Engineer: Which surface does this nanobody cover on its target, a bacterial ferrous iron transporter FeoA-like domain-containing protein?

The target sequence is MFRNAEETGQSNIRPLSLIKAGENVKLISIAGGQQLQARMLALGLLPGTSMEVLKNRSDGPVIIIVKGSRLVLGRGMSQDIMVC

The starting nanobody is QVQLQESGGGLVQAGGSLRLSCAASGTIGSILLMGWYRQAPGKERELVASIDRDGRPAYADSVKGRFTISRDNAKNTVYLQMNSLKPEDTAVYYCAVFIPSPVIPGYLIRYWGQGTQVTVSS

Predicted starting complex, target first:
């Protein structure tokens, strides 16, 4: 029972798929099922994790950096990840 | 349970405008985010605009400057004003709302509308 997205209500909350390349954001919540949650946990992605968006073109995957590692996220998955 | 009803779609010539509406009803708790998605034939559903509880919008690059998302909290309704429409905007448009899970912190429940067709002729 950590914080939920409502406890960060001052934040500008957006889906990751709408974040411009070069922006730094923090993971707030996810709207995916247990498969997405399990995959994100396996990658060490938790609420509060900071990330930088390297590439986000509408015709391809979203590429982020987390703790120095480059991660490639599908377009559909990035629409289910909420950041501020 | 939350039900969403979109309206406002139709046929319009390139350069024209349409305004979509989506009313949410049912057992409505705190809605964290509302959004508009679209799906063109043969393509994946893509998010084009979102708006948070405080009215802060975000847009896909393909619609910036042409589309405006807004919400009326008293009516639990989200709008998409679409100006300068292009044939490439032709798609079924879906609204969605995101509500925090009462069970799992950090988890959101997403509800979809039924979709409304927007067709932009050249």

Analyst: It covers the target's loop around I13 and P15, strand residues S29, I30 and M82, and helical Q79 and D80. Numbering is sequential along each chain, without an antibody scheme. All structures and outcomes here are model predictions, plausible but unverified by experiment.

Engineer: The binder's Y107, in CDR3, rests on target G32 and G33 and hydrogen-bonds to the G33 backbone. Is Y107R likely to make the binder stickier?

Analyst: Yes, likely stickier, so it becomes the incumbent, the best design so far. Arginine keeps touching G33 and hydrogen-bonds to target Q37 and the G32 backbone. Shedding a rigid ring may matter as much as the new bonds.

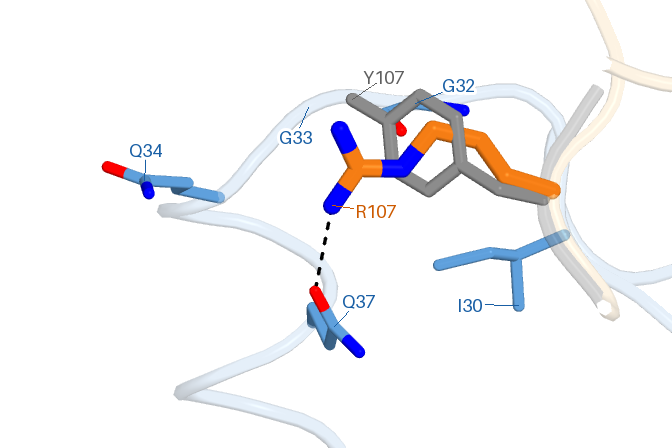
Y107R near target G32, G33 and Q37, with the old side chain gray, the new one orange and target residues blue. Here and below, any dashes link polar atoms that lie close in one sampled model; a bond that most other predictions lack is treated as absent in the text.

Engineer: If R107S replaced the arginine touching target G32, G33 and Q37, would you call the result stronger or weaker?

Analyst: Neither; predicted binding is comparable, and arginine stays. Serine keeps only the bond to the G32 backbone, suggesting that the charge and the Q37 bond are dispensable.

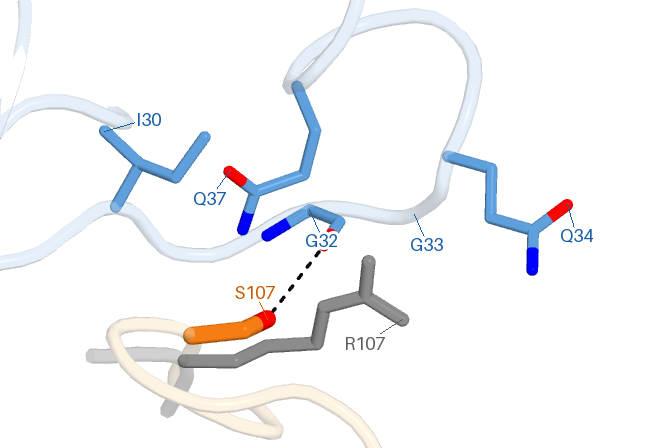
R107S beside target G32, G33 and Q37.

Engineer: S50Y/R107S repeats that replacement and changes the CDR2 serine lying against target P15. Is it a poorer binder than the incumbent?

Analyst: Yes, predicted to be far poorer, and the model cannot place it reliably. Since R107S alone is tolerated, S50Y is the likely cause, perhaps because a ring cannot fit against P15.

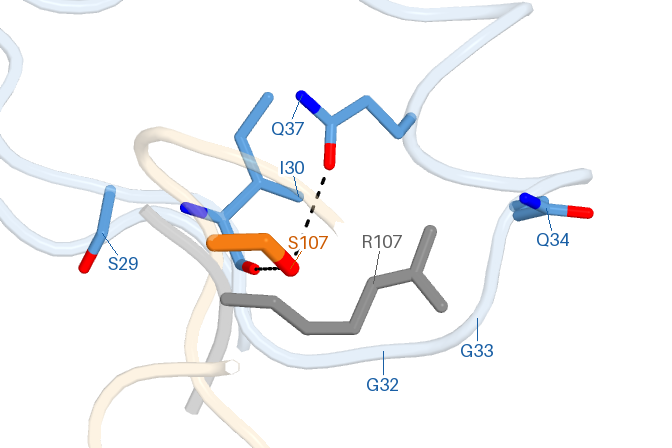
R107S, from S50Y/R107S, near target G32, G33 and Q37.

Engineer: In CDR3, G106 shares a backbone hydrogen bond with target I30, and R110 forms a salt bridge with target D80. Is G106W/R110H an upgrade or a downgrade?

Analyst: A predicted downgrade. Tryptophan keeps the backbone bond and spreads over target F2, S29, I30, Q37 and P47, but binder R107 loses G33 and Q37. Histidine, shorter and mostly neutral, only grazes target A31. Losing the salt bridge may outweigh the added packing, though the replacements are not separated.

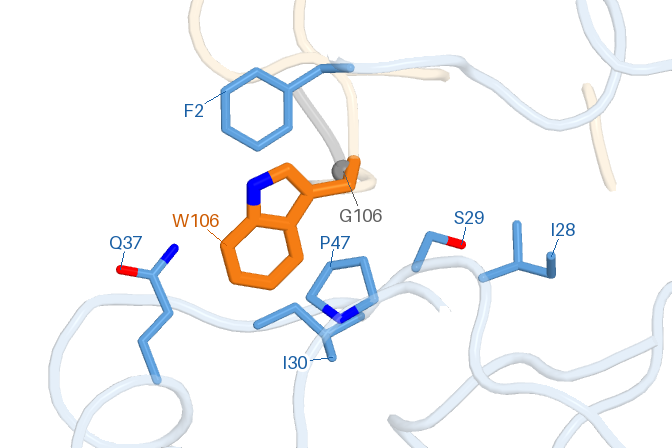
G106W among target F2, S29, I30, Q37 and P47.

Engineer: The binder's S30, in CDR1, has no lasting contact, while its F98, in CDR3, covers target A31 and M82. Pick the word for S30Y/F98W: stronger or weaker?

Analyst: Weaker, by prediction. Tyrosine hydrogen-bonds to target N4, and tryptophan keeps only M82. Binder L108 and R110 gain hydrogen bonds, but G106 and R107 lose theirs to the target backbone, and L33 leaves M82. The added bulk may shift how CDR3 sits.

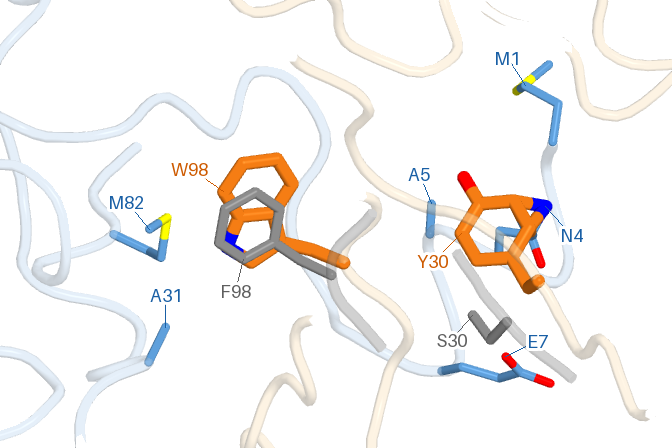
S30Y/F98W near target N4, A31 and M82.

Engineer: R56, in CDR2, leans on target N12, and R107 still touches G32, G33 and Q37. Is R56N/R107V likely to make the binder stickier?

Analyst: Yes, likely stickier, and it is the new incumbent. Asparagine keeps N12 and hydrogen-bonds to target S11, valine rests against Q37, and binder D52 gains packing on target I13. Shorter side chains may let both loops settle closer, but neither replacement earns the credit alone.

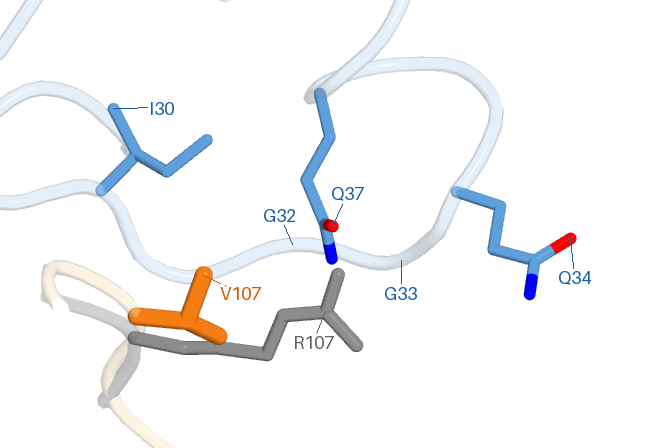
R107V near target G32, G33 and Q37.

Engineer: L33, in CDR1, contacts target I13, P15 and M82. L108, in CDR3, covers target S29, I30 and A31 and pairs with the I30 backbone. Would L33N/L108Y be stronger or weaker?

Analyst: Much weaker in the model. Asparagine bonds to the I13 backbone but leaves P15, and tyrosine touches only S29. Both backbone bonds to I30, from binder positions 106 and 108, disappear. A polar group on a hydrophobic patch and a broken strand pairing could each be costly.

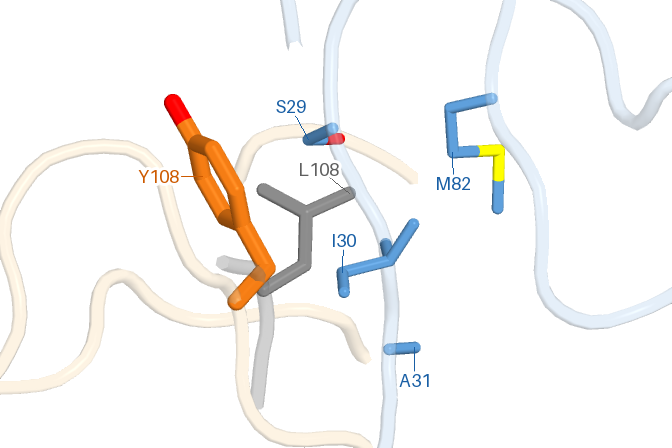
L108Y beside target S29, I30, A31 and M82.

Engineer: In CDR2, D52 touches target I13 and hydrogen-bonds to the N12 and I13 backbone, while R53 lies against target E6. Is D52E/R53H poorer than the incumbent?

Analyst: Yes, a poorer binder as predicted. Glutamate keeps only the I13 bond and touches N12, while histidine just brushes target A5. Binder L108 gains M82, but N56 loses S11. The longer acid may overshoot a backbone that aspartate fits.

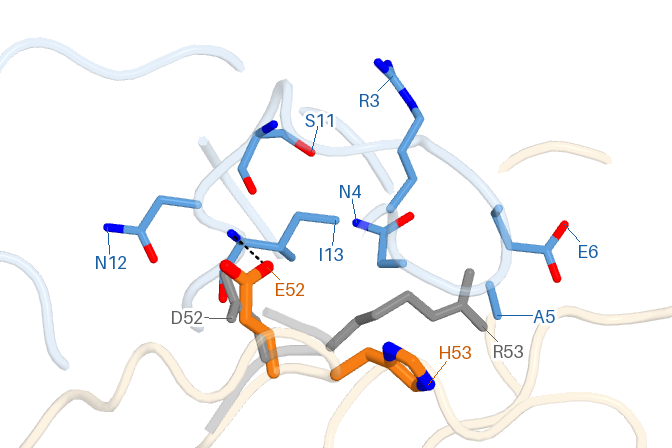
D52E/R53H near target A5, E6, N12 and I13.

Engineer: R110 holds the salt bridge to target D80. Is R110K an upgrade or a downgrade?

Analyst: Neither; a sideways move in predicted binding, so arginine stays. Lysine forms the same bridge, suggesting that either long, positive side chain serves.

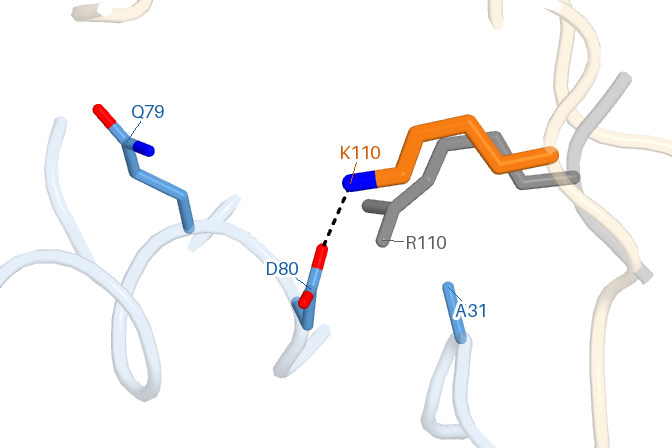
R110K near target D80.

Engineer: D54G/R110K pairs that replacement with one at the CDR2 aspartate that hydrogen-bonds to target S11. Stronger or weaker?

Analyst: Neither; expected binding is about equal, and the incumbent stands. Lysine keeps the bridge, while binder positions 54 and 56 both let go of S11. Those bonds probably add little, perhaps because water can replace them.

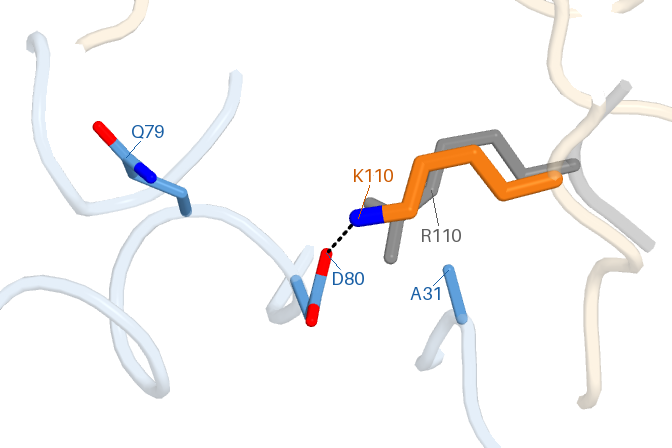
R110K, from D54G/R110K, near target Q79 and D80.

Engineer: L33 sits on target I13, P15 and M82, and R53 on target E6. Is L33F/R53Y likely to make the binder stickier?

Analyst: No, likely far less sticky. Phenylalanine touches the same residues as leucine, and tyrosine finds no stable partner. The contacts do not explain so large a drop, though crowding by either ring is possible.

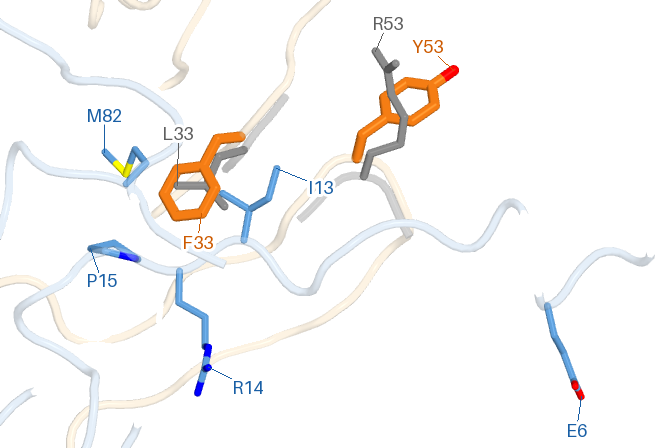
L33F/R53Y near target E6, I13, P15 and M82.

Engineer: In CDR3, P100 grazes target E6 and I104 grazes target Q37. Would P100D/I104Q be stronger or weaker?

Analyst: Neither; the prediction is comparable, so nothing is kept. Aspartate puts a like charge near E6, glutamine still skims Q37, and binder V107 loses Q37. These positions seem peripheral enough to tolerate polar side chains.

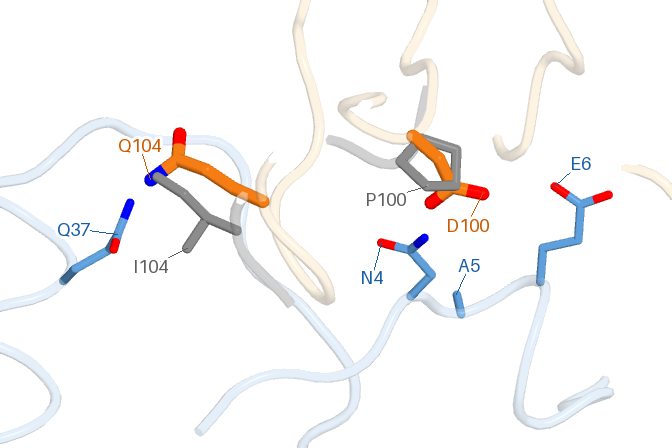
P100D/I104Q near target E6 and Q37.

Engineer: D52 bonds to the target backbone at N12 and I13, while P105, in CDR3, has no regular partner. Is D52K/P105G poorer than the incumbent?

Analyst: Yes, far poorer by prediction, with no reliable binding arrangement. Lysine cannot accept hydrogen bonds as aspartate does, and glycine may loosen CDR3. Either could contribute.

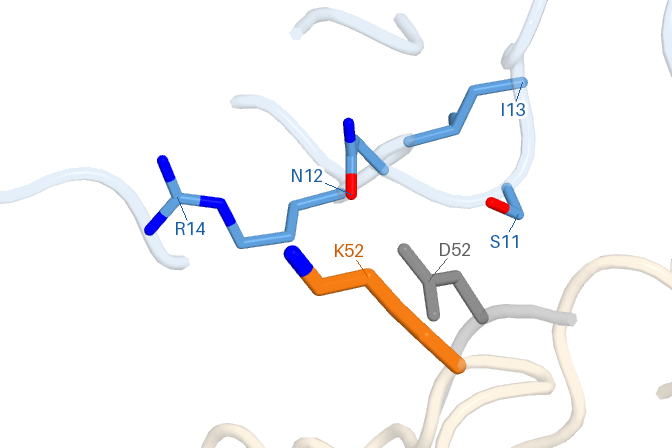
D52K beside target S11, N12, I13 and R14.

Engineer: P105D/L108H changes that same proline and the leucine along target S29, I30 and A31. Upgrade or downgrade?

Analyst: A predicted downgrade. Aspartate stays out of contact. Histidine keeps the backbone pairing, reaches target M82 and adds hydrogen bonds to S29, I30 and G32, while binder F98 loses A31 and N56 loses S11. Extra bonds may not repay burying a polar ring, or losing the proline may hurt.

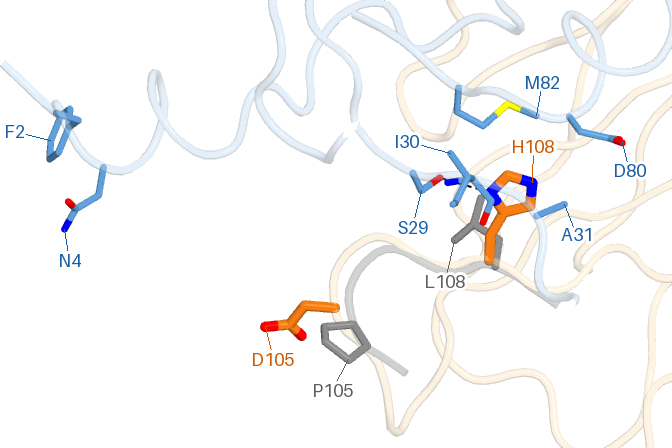
P105D/L108H near target S29, I30, A31 and M82.

Engineer: S101, in CDR3, makes no consistent contact, and G106 has only its backbone bond to target I30. Is S101T/G106V stronger or weaker?

Analyst: Neither; about equal in the model, and the incumbent remains. Threonine finds no partner. Valine keeps the bond and touches target F2 and P47, while binder V107 loses Q37. There seems to be room for a side chain at 106.

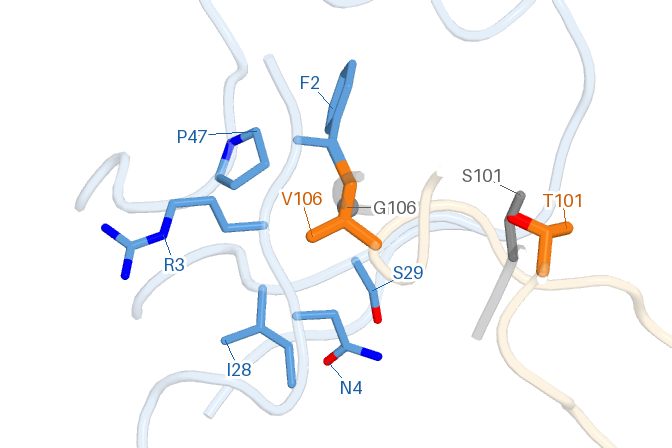
S101T/G106V near target F2, I28, S29 and P47.

Engineer: R53 rests against target E6, and G106 pairs with target I30. Is R53S/G106H likely to make the binder stickier?

Analyst: Yes, likely stickier, and it becomes the incumbent. Serine gives up E6, and binder N56 loses S11. Histidine keeps the I30 pairing, rests on target P47 and hydrogen-bonds to the I28 backbone. A ring that both packs and bonds plausibly suits this strand edge, though serine may also help.

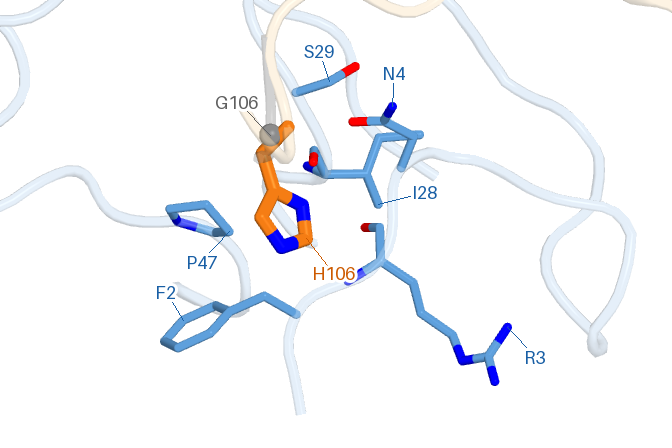
G106H near target I28, S29 and P47.

Engineer: Which design comes out best overall?

Analyst: That one, carrying R53S/R56N/G106H/Y107V. It is predicted to bind far better than the start, with a confidently modelled interface that also includes a salt bridge from framework D61 to target K20.

Its sequence is QVQLQESGGGLVQAGGSLRLSCAASGTIGSILLMGWYRQAPGKERELVASIDSDGNPAYADSVKGRFTISRDNAKNTVYLQMNSLKPEDTAVYYCAVFIPSPVIPHVLIRYWGQGTQVTVSS

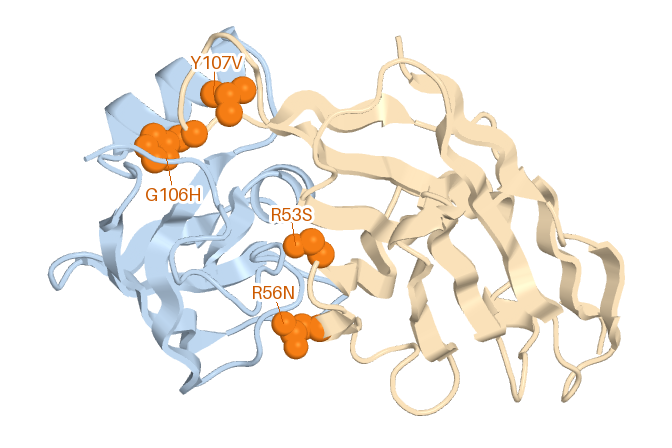
The final complex, with the target pale blue, the binder pale orange and side chains that differ from the start as orange spheres.

Engineer: What does this target want from a binder?

Analyst: The predictions favor hydrophobic cover from binder L33, F98 and L108 over target I13, P15, A31 and M82, with CDR3 positions 106 and 108 pairing with the I30 backbone. Framework L47 also covers target P15, L18 and Q79, though it is never varied. The preferred designs have a small residue at binder position 50, aspartate at 52 for the target backbone, and arginine or lysine at 110 for D80. Histidine at 106 and valine at 107 appear in the best design, although each arrives with another replacement.

The predictions argue against a ring at 50 and against combinations that replace D52, or make L33, F98 or L108 bulkier or more polar. Bonds to target S11 look optional, and extra contacts alone do not promise better predicted binding.